Nanobody edits against a BlaI/MecI family repressor

The target is a BlaI/MecI family transcriptional repressor from Gammaproteobacteria.

Target sequence: MNNLPKPTKTELAILNIMWMISPATVRQIHEEIIKNGKTSYTTTLKMLQVMHQKGLVTRNSENKAHIYDPTLTKKATQRQMLEDLKNRLFGGSISSLVLQALGTNKTTKQSELDEIKALLDKVEENN

Starting nanobody, numbered sequentially along the chain: QVQLVESGGGLVQPGGSLRLSCAASGFTFSNYLFNWYRQVPGQGLEWVTSILTGGSTFYADSVKGRFTVSRDNPKSTVSLQMNSLKPEDTGVYYCMAKSDDTVRDRHWGQGTQVTVSS

Folding the sequences together gives this model.
């Protein structure tokens, strides 16, 4: 199940809408897309058709309008993309990935640091 | 046994208000986001609003500013306050629960009829 292709930047933008509103028609998804940009209905339709062919979304064609859903949850997609990035750029090292993320974000808030520390404490307790 | 039960529908004049309720049981309420959909006869389902596990709300343009969704986690209840109702708001309103963890873990209520007519 984790063999699905990784979404492109544009596909991920569509998935973020769908994780909120799906099940939904092309028209409904398109109406949310155009709130933040210029895209034709035909482009949205083609994107969803391609995403369906790639397995990123499922389609129910029993009604007059096709109903689309994401194949994976947002959390599952985040895990897939993080795992891919970890293996491809960080030699499979979660610590290298985390250190790079923290090192490049000079404005990390104290509240975020406290959350990270709490998560680390949980992991240690479960060992 | 999972159950979602909508209530609060009825007949109301244009400009009126209704408050829909969705009572949930059989699952951990706080782990689910909830959507309201409506269905007009002869048309497909229309997404109306979402309330996420963290309480953030989102609305279709057609209802923004008139409808307010809320959740009460201790009472396992989602509410939809519908103000300034219009004839085009007429339809069967469905509550649906979606899991953040599993895409196939979805539960639908039976629907409640809302009719806006003079």
């Amino acid at each position: 199940m984790n063999n699905l292709p990784k979404p492109t930047k544009t596909e991920l933008a569509i998935l973020n809408i769908m994780w909120m509103i799906s099940p939904a028609t092309v028209r409904q998804i398109h109406e949310e897309i155009i709130k933040n940009g210029k895209t034709s209905y035909t482009t949205t339709l083609k994107m969803l058709q391609v995403m369906h062919q790639k397995g990123l979304v499922t389609r129910n064609s029993e009604n007059k309008a096709h109903i689309y859903d994401p194949t994976l949850t947002k959390k599952a997609t985040q895990r897939q993309m993080l795992e891919d990035l970890k293996n491809r750029l960080f030699g499979g090292s979660i610590s290298s990935l985390v250190l790079q993320a923290l090192g490049t974000n000079k404005t990390t808030k104290q509240s975020e640091l406290d959350e990270i520390k709490a998560l680390l404490d949980k992991v240690e307790e479960n060992n | 046994q999972v159950q979602l039960v909508e209530s609060g529908g009825g007949l109301v004049q244009p400009g009126g208000s209704l408050r829909l309720s969705c009572a949930a049981s059989g699952f951990t309420f706080s782990n689910y986001l909830f959507n309201w959909y409506r269905q007009v006869p002869g048309q497909g389902l229309e997404w109306v609003t979402s309330i996420l596990t963290g309480g953030s709300t989102f609305y279709a343009d057609s209802v923004k500013g008139r409808f307010t969704v809320s959740r009460d986690n201790p009472k396992s209840t989602v509410s939809l306050q519908m103000n300034s109702l219009k004839p085009e708001d007429t339809g069967v309103y469905y509550c649906m629960a979606k899991s953040d963890d599993t895409v196939r873990d979805r539960h639908w209520g039976q629907g409640t009829q809302v009719t806006v007519s003079s």

Every structure and every effect reported here comes from computational prediction, not from measurement.

Trial 1 makes L33V in CDR1, which scores below the starting design. The binder's Leu33 only grazes target Trp19, yet with valine the model finds no convincing placement for the nanobody. So faint a contact does not explain the loss, and the starting design remains the parent.

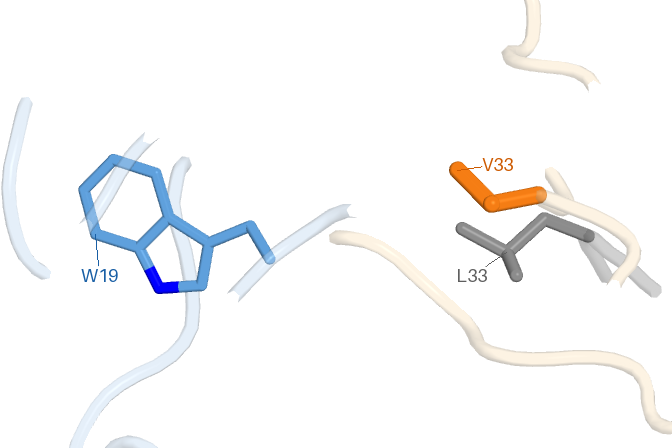
L33V beside target Trp19, with the old side chain in gray, the new one in orange and the target in blue. Here and below, any dashes link polar atoms that lie close in one sampled model; the text counts only contacts that most of the models share.

Trial 2, F58L in CDR2, scores far above the parent. Both the old ring and the new leucine rest against target Met20. Around them, binder Leu52 now reaches Met20 too, binder Leu45 loses its backbone hydrogen bond to target Gln28, and binder Asp61 trades a salt bridge with target Lys35 for contact with the like-charged target Glu31. The smaller side chain may let CDR2 close around the methionine, a gain that would outweigh those polar losses. F58L is carried forward.

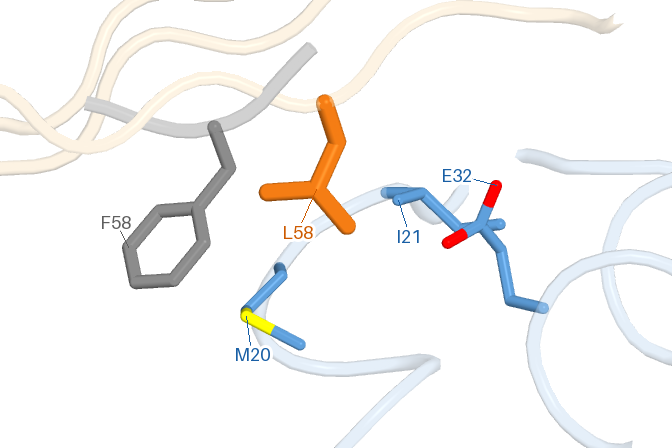
F58L with target Met20, Ile21 and Glu32.

Trial 3 pairs S50R in CDR2 with T102I in CDR3 and is expected to hurt badly. In the parent, Ser50 hydrogen bonds to the backbone of target Met20, while Thr102 just brushes target Thr73. The variant has no reliable bound structure. Arginine may be too long for a position so near the target's main chain, though either edit could be responsible. Neither is kept.

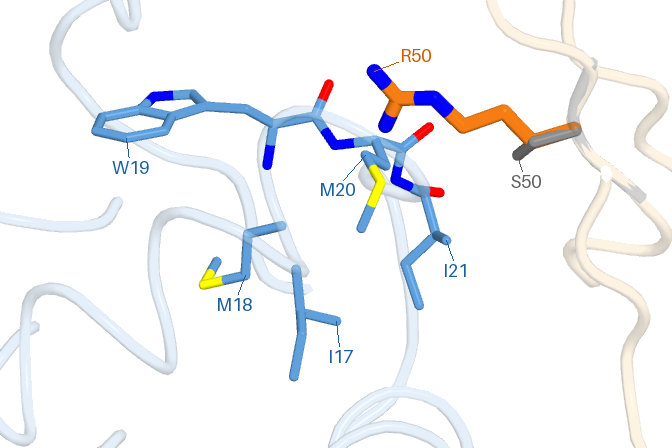
S50R laid onto the parent's pose, with target residues Ile17 through Ile21.

Trial 4, N35M in CDR1, scores above the parent. The binder's Asn35 hydrogen bonds to the backbone of target Met20, whereas methionine lies against target Ile21. Binder Tyr37 adds a hydrogen bond to the backbone of target Pro23, and binder Asp61 recovers its salt bridge with target Lys35 while also nearing the acidic target Glu32. A flexible, nonpolar side chain seems to suit Ile21 well enough to repay the lost bond. The parent now carries N35M/F58L.

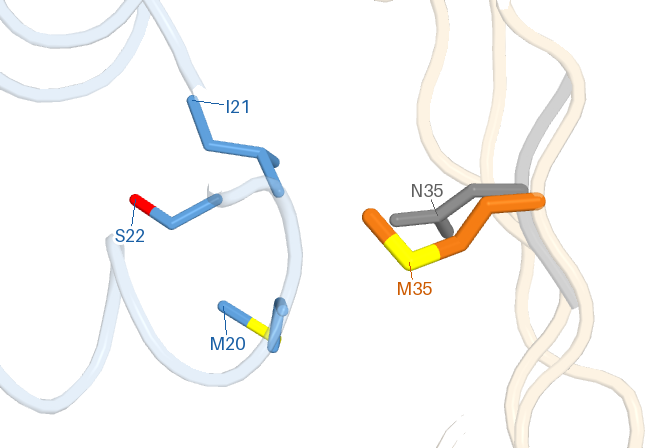
N35M with target Met20, Ile21 and Ser22.

Trial 5 puts D100Y into CDR3 and scores far below the parent. The binder's Asp100 has only glancing contact with target Thr73 and Lys75, and the tyrosine variant cannot be placed with confidence. A bulky ring may disturb the loop, or the negative charge may matter near the target's Lys74 and Lys75. The edit is dropped.

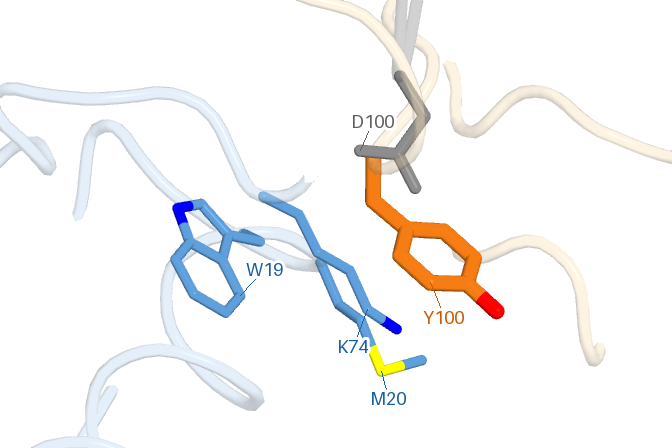
D100Y with target Trp19, Met20 and Lys74.

Trial 6, S50A/T102K, is expected to hurt greatly, and no dependable complex emerges. Alanine lacks the hydroxyl with which binder Ser50 bonds to the backbone of target Met20. In this parent, Thr102 makes a backbone hydrogen bond to target Thr73 and sits against target Ala76, so lysine would bring positive charge close to target Lys75. Either change could account for the result, and the parent stands.

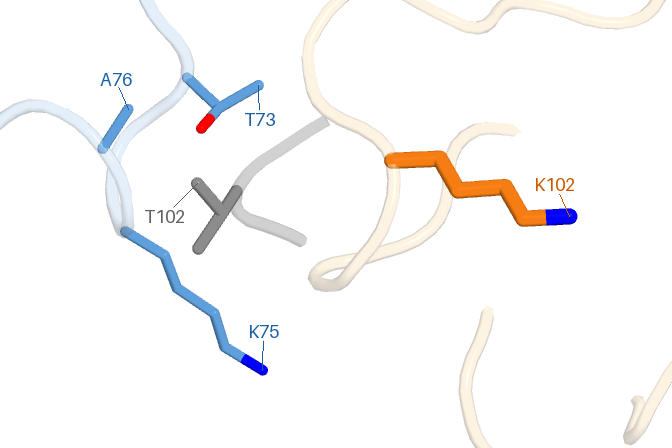
T102K laid onto the parent's pose, with target Thr73, Lys75 and Ala76.

Trial 7 combines S50I with V103T in CDR3, and the pair scores far below the parent. Isoleucine replaces the serine's hydrogen-bonding group with branched hydrocarbon beside the backbone of target Met20. Binder Val103 hardly meets target Thr73, which makes position 50 the likelier cause, but the variant's placement is too uncertain to show this. Both edits are discarded.

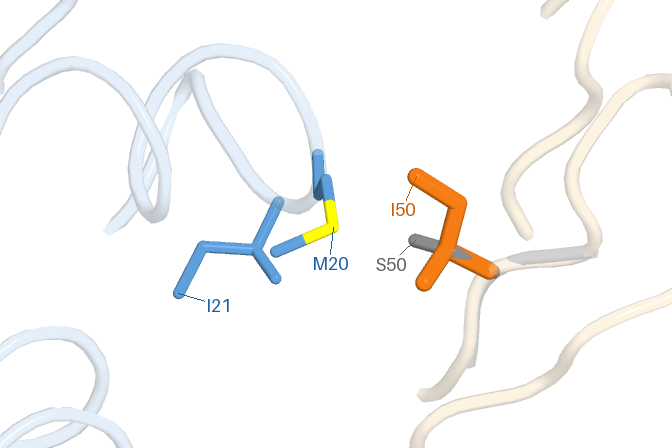
S50I laid onto the parent's pose, with target Met20 and Ile21.

Trial 8, S50N/K98G, scores far below the parent and leaves the binding mode unresolved. Lys98, in the binder's CDR3, hydrogen bonds to the backbone of target Trp19 and Ser22, on either side of the Met20 backbone held by binder Ser50. Glycine removes that side chain and may loosen the loop, while asparagine is polar but longer than serine. The two edits plausibly weaken the hold on the same stretch of main chain. The parent is unchanged.

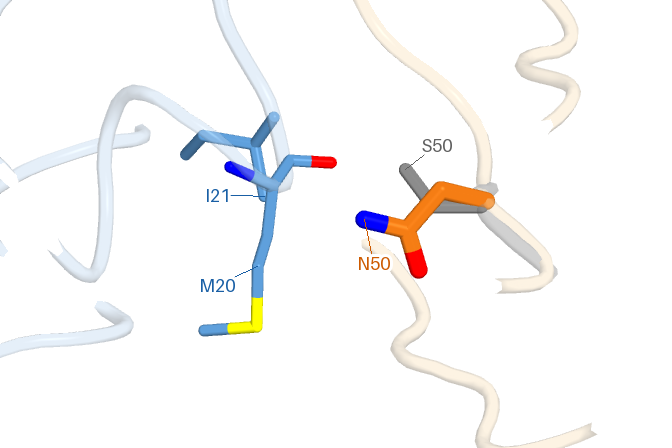
S50N laid onto the parent's pose, beside target Met20 and Ile21.

Trial 9, D100E, scores about level with the parent. Where aspartate only skims the surface, binder Glu100 makes a backbone hydrogen bond to target Thr73 and leans on target Lys75. Binder Asp101 gains a salt bridge with that lysine, while binder Thr102 leaves target Ala76. The loop appears to exchange contacts with no net benefit, tolerating a longer acid where it does not tolerate tyrosine. The parent keeps Asp100.

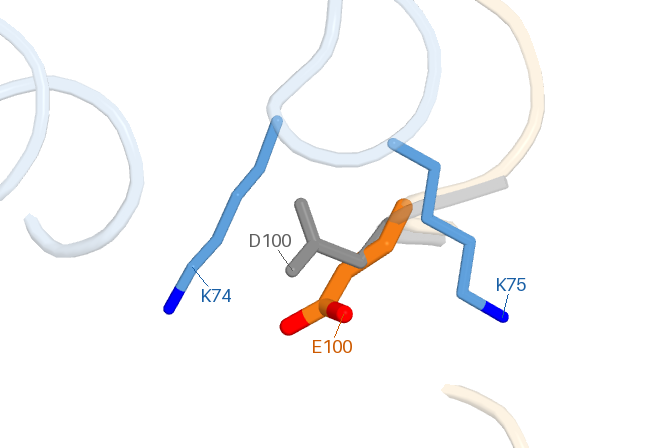
D100E with target Lys74 and Lys75.

Trial 10 makes M35Y/S50M, which is expected to hurt severely. The parent's Met35 covers target Ile21 and its Ser50 bonds to the backbone of target Met20, but the variant gives no trustworthy structure to compare. Enlarging both side chains may overfill the space at these adjacent target residues, and methionine cannot stand in for a hydroxyl. Neither edit is retained.

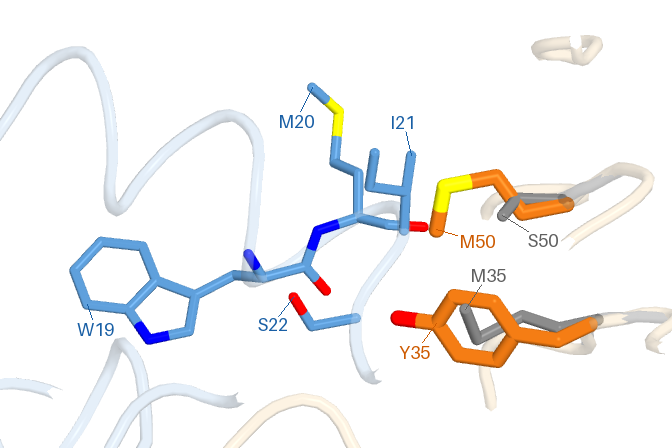
M35Y/S50M laid onto the parent's pose, with target Trp19, Met20, Ile21 and Ser22.

Trial 11, R104Y in CDR3, is expected neither to help nor to hurt. The binder's Arg104 forms a salt bridge with target Asp69 and hydrogen bonds to the backbone of target Pro70 and Thr71. Tyrosine replaces these with a hydrogen bond to Asp69. A neutral donor seems sufficient here, perhaps because binder Arg106 also pairs with that aspartate. The parent keeps Arg104.

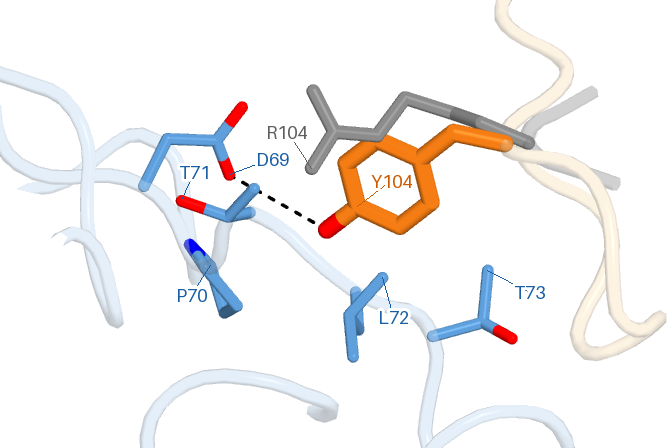
R104Y with target residues Asp69 through Thr73.

Trial 12, G54D/D100E, scores above the parent. Position 54 in the binder's CDR2 has no persistent target contact as either glycine or aspartate. Binder Glu100 lightly meets target Thr73 and Lys75, as aspartate does, and now target Lys74 too. Since D100E alone makes no clear difference, the gain presumably comes from G54D or from the combination, but the contacts do not explain it. Both edits join the parent, now N35M/G54D/F58L/D100E.

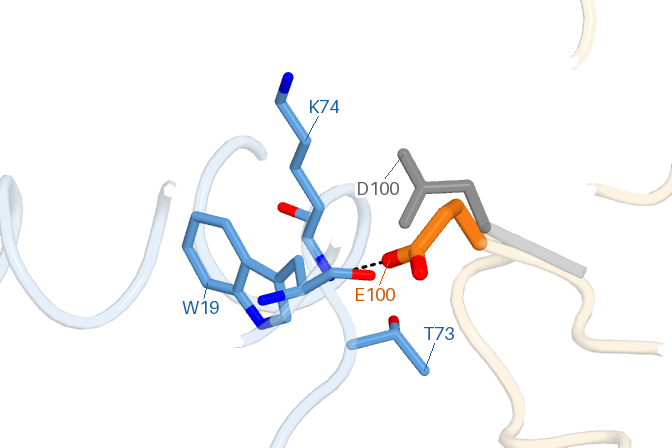
D100E with target Trp19, Thr73 and Lys74.

Trial 13, S50M/R104V, scores far below this parent, with no credible bound arrangement. Methionine gives up the serine's bond to the backbone of target Met20. Binder Arg104 here pairs with target Asp69, bonds to the backbone of target Pro70 and lies along target Thr73. Unlike tyrosine, valine has neither the reach nor the polar group to engage the aspartate. The two losses cannot be separated, and both edits are dropped.

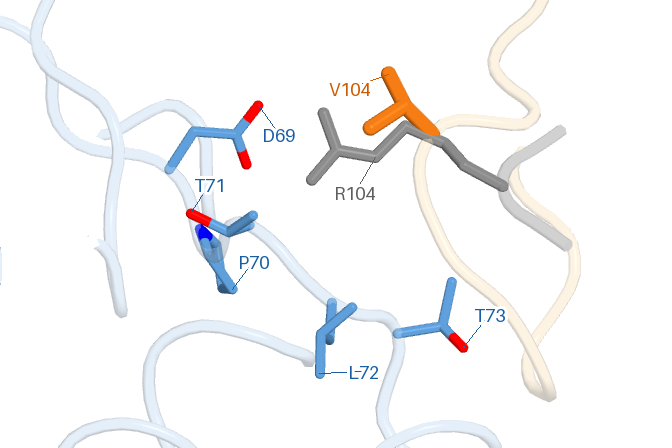
R104V laid onto the parent's pose, with target residues Asp69 through Thr73.

Trial 14 changes two CDR3 neighbors, D101N/T102R, and is expected to hurt. In the parent, Asp101 makes a backbone hydrogen bond to target Thr73 and Thr102 rests on target Lys75. In the variant, Asn101 takes over the contact with Lys75 and Arg102 scarcely reaches Thr73. Binder Arg104 also loses its salt bridge with target Asp69 and its bond to target Pro70. A more positive loop may sit poorly beside the target's lysines and shift as a result. The parent stays as it is.

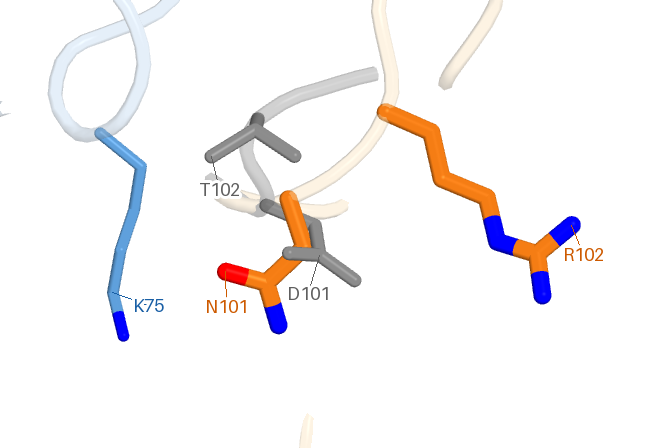
D101N/T102R beside target Lys75, with the parent laid onto the variant's pose.

Trial 15 makes S50I alone and scores far below the parent. The hydroxyl that bonds to the backbone of target Met20 is gone, and the nanobody no longer settles into a clear position. An edit at position 50 is therefore enough to cause a large loss, which suggests that it contributes in the paired trials too. Bulk and the missing bond may both matter. Ser50 stays.

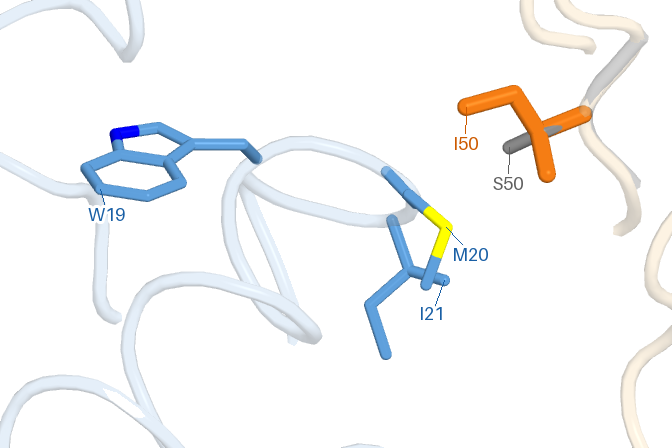
S50I laid onto the parent's pose, with target Trp19, Met20 and Ile21.

Trial 16, L52I/T102V, scores below the parent. Binder Ile52 still touches target Met20, but Val102 gives up threonine's contact with target Lys75 and only brushes target Thr73. The backbone hydrogen bond to Thr73 passes from binder Asp101 to Glu100, and Asp101 moves against Lys75. In the framework, Trp47 shifts its packing from target Gln28 to Glu32, and Asp61 no longer rests on target Glu31. These modest edits seem to reseat the interface, though neither can be blamed alone. They are not kept.

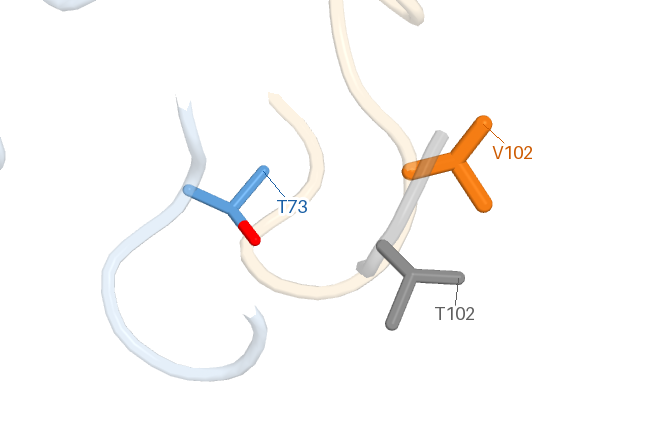
T102V beside target Thr73, with the parent laid onto the variant's pose.

Trial 17, M35W, is expected to hurt greatly. The binder's Met35 fits against target Ile21, whereas tryptophan yields no well-defined complex. A large, rigid ring probably does not fit a space that accepts asparagine and prefers methionine, a reading consistent with the tyrosine in trial 10. Met35 is retained.

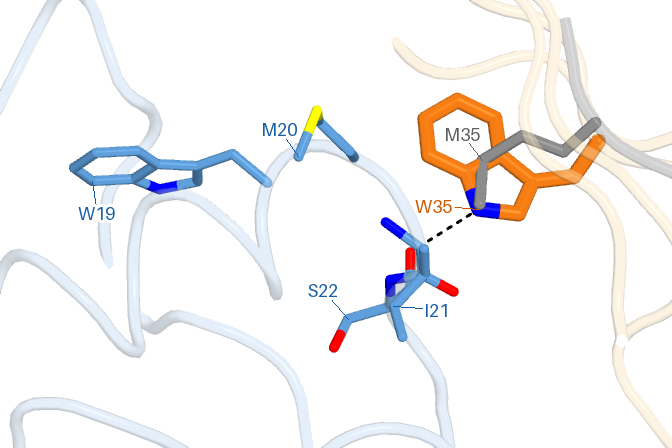
M35W with target Trp19, Met20, Ile21 and Ser22.

The best design overall is N35M/G54D/F58L/D100E, from trial 12. It scores far above the starting design, and its interface is predicted with moderate confidence.

Final sequence: QVQLVESGGGLVQPGGSLRLSCAASGFTFSNYLFMWYRQVPGQGLEWVTSILTDGSTLYADSVKGRFTVSRDNPKSTVSLQMNSLKPEDTGVYYCMAKSEDTVRDRHWGQGTQVTVSS

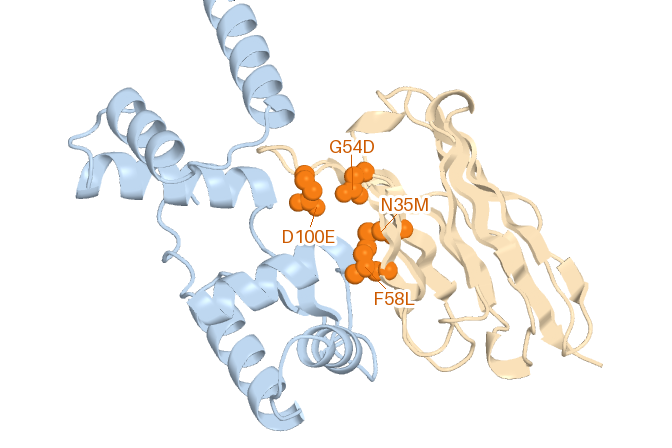
The whole final complex, with the target in pale blue, the binder in pale orange and the side chains of N35M/G54D/F58L/D100E as orange spheres.

The predictions favor a binder that fits closely around the target's Trp19 to Pro23. The nonpolar side chains of that stretch are covered by binder Leu52 and Leu58 on target Met20, binder Met35 and Trp47 on target Ile21, and binder Tyr37 and Trp108 on target Pro23. Medium-sized, nonaromatic hydrophobic residues do best among those tried at binder positions 35 and 58. The backbone of the same stretch takes hydrogen bonds from binder Tyr37, Ser50 and Lys98. Position 50 appears to need a small hydroxyl side chain, since every variant without the serine scores far below its parent, although only isoleucine is tested alone. The framework residues are never edited, so their roles rest on modelled contacts.

In CDR3, the predictions favor a long hydrogen-bond donor, arginine or tyrosine, at position 104, which joins Arg106 in facing target Asp69. They also favor keeping acids at positions 100 and 101 and threonine at 102, near the target's Thr73 to Lys75. The changes to avoid are large aromatic rings at binder positions 35, 58 and 100, replacing Ser50, shortening Leu33 to valine and, on the weaker evidence of paired edits, removing Lys98 or adding positive charge at position 102.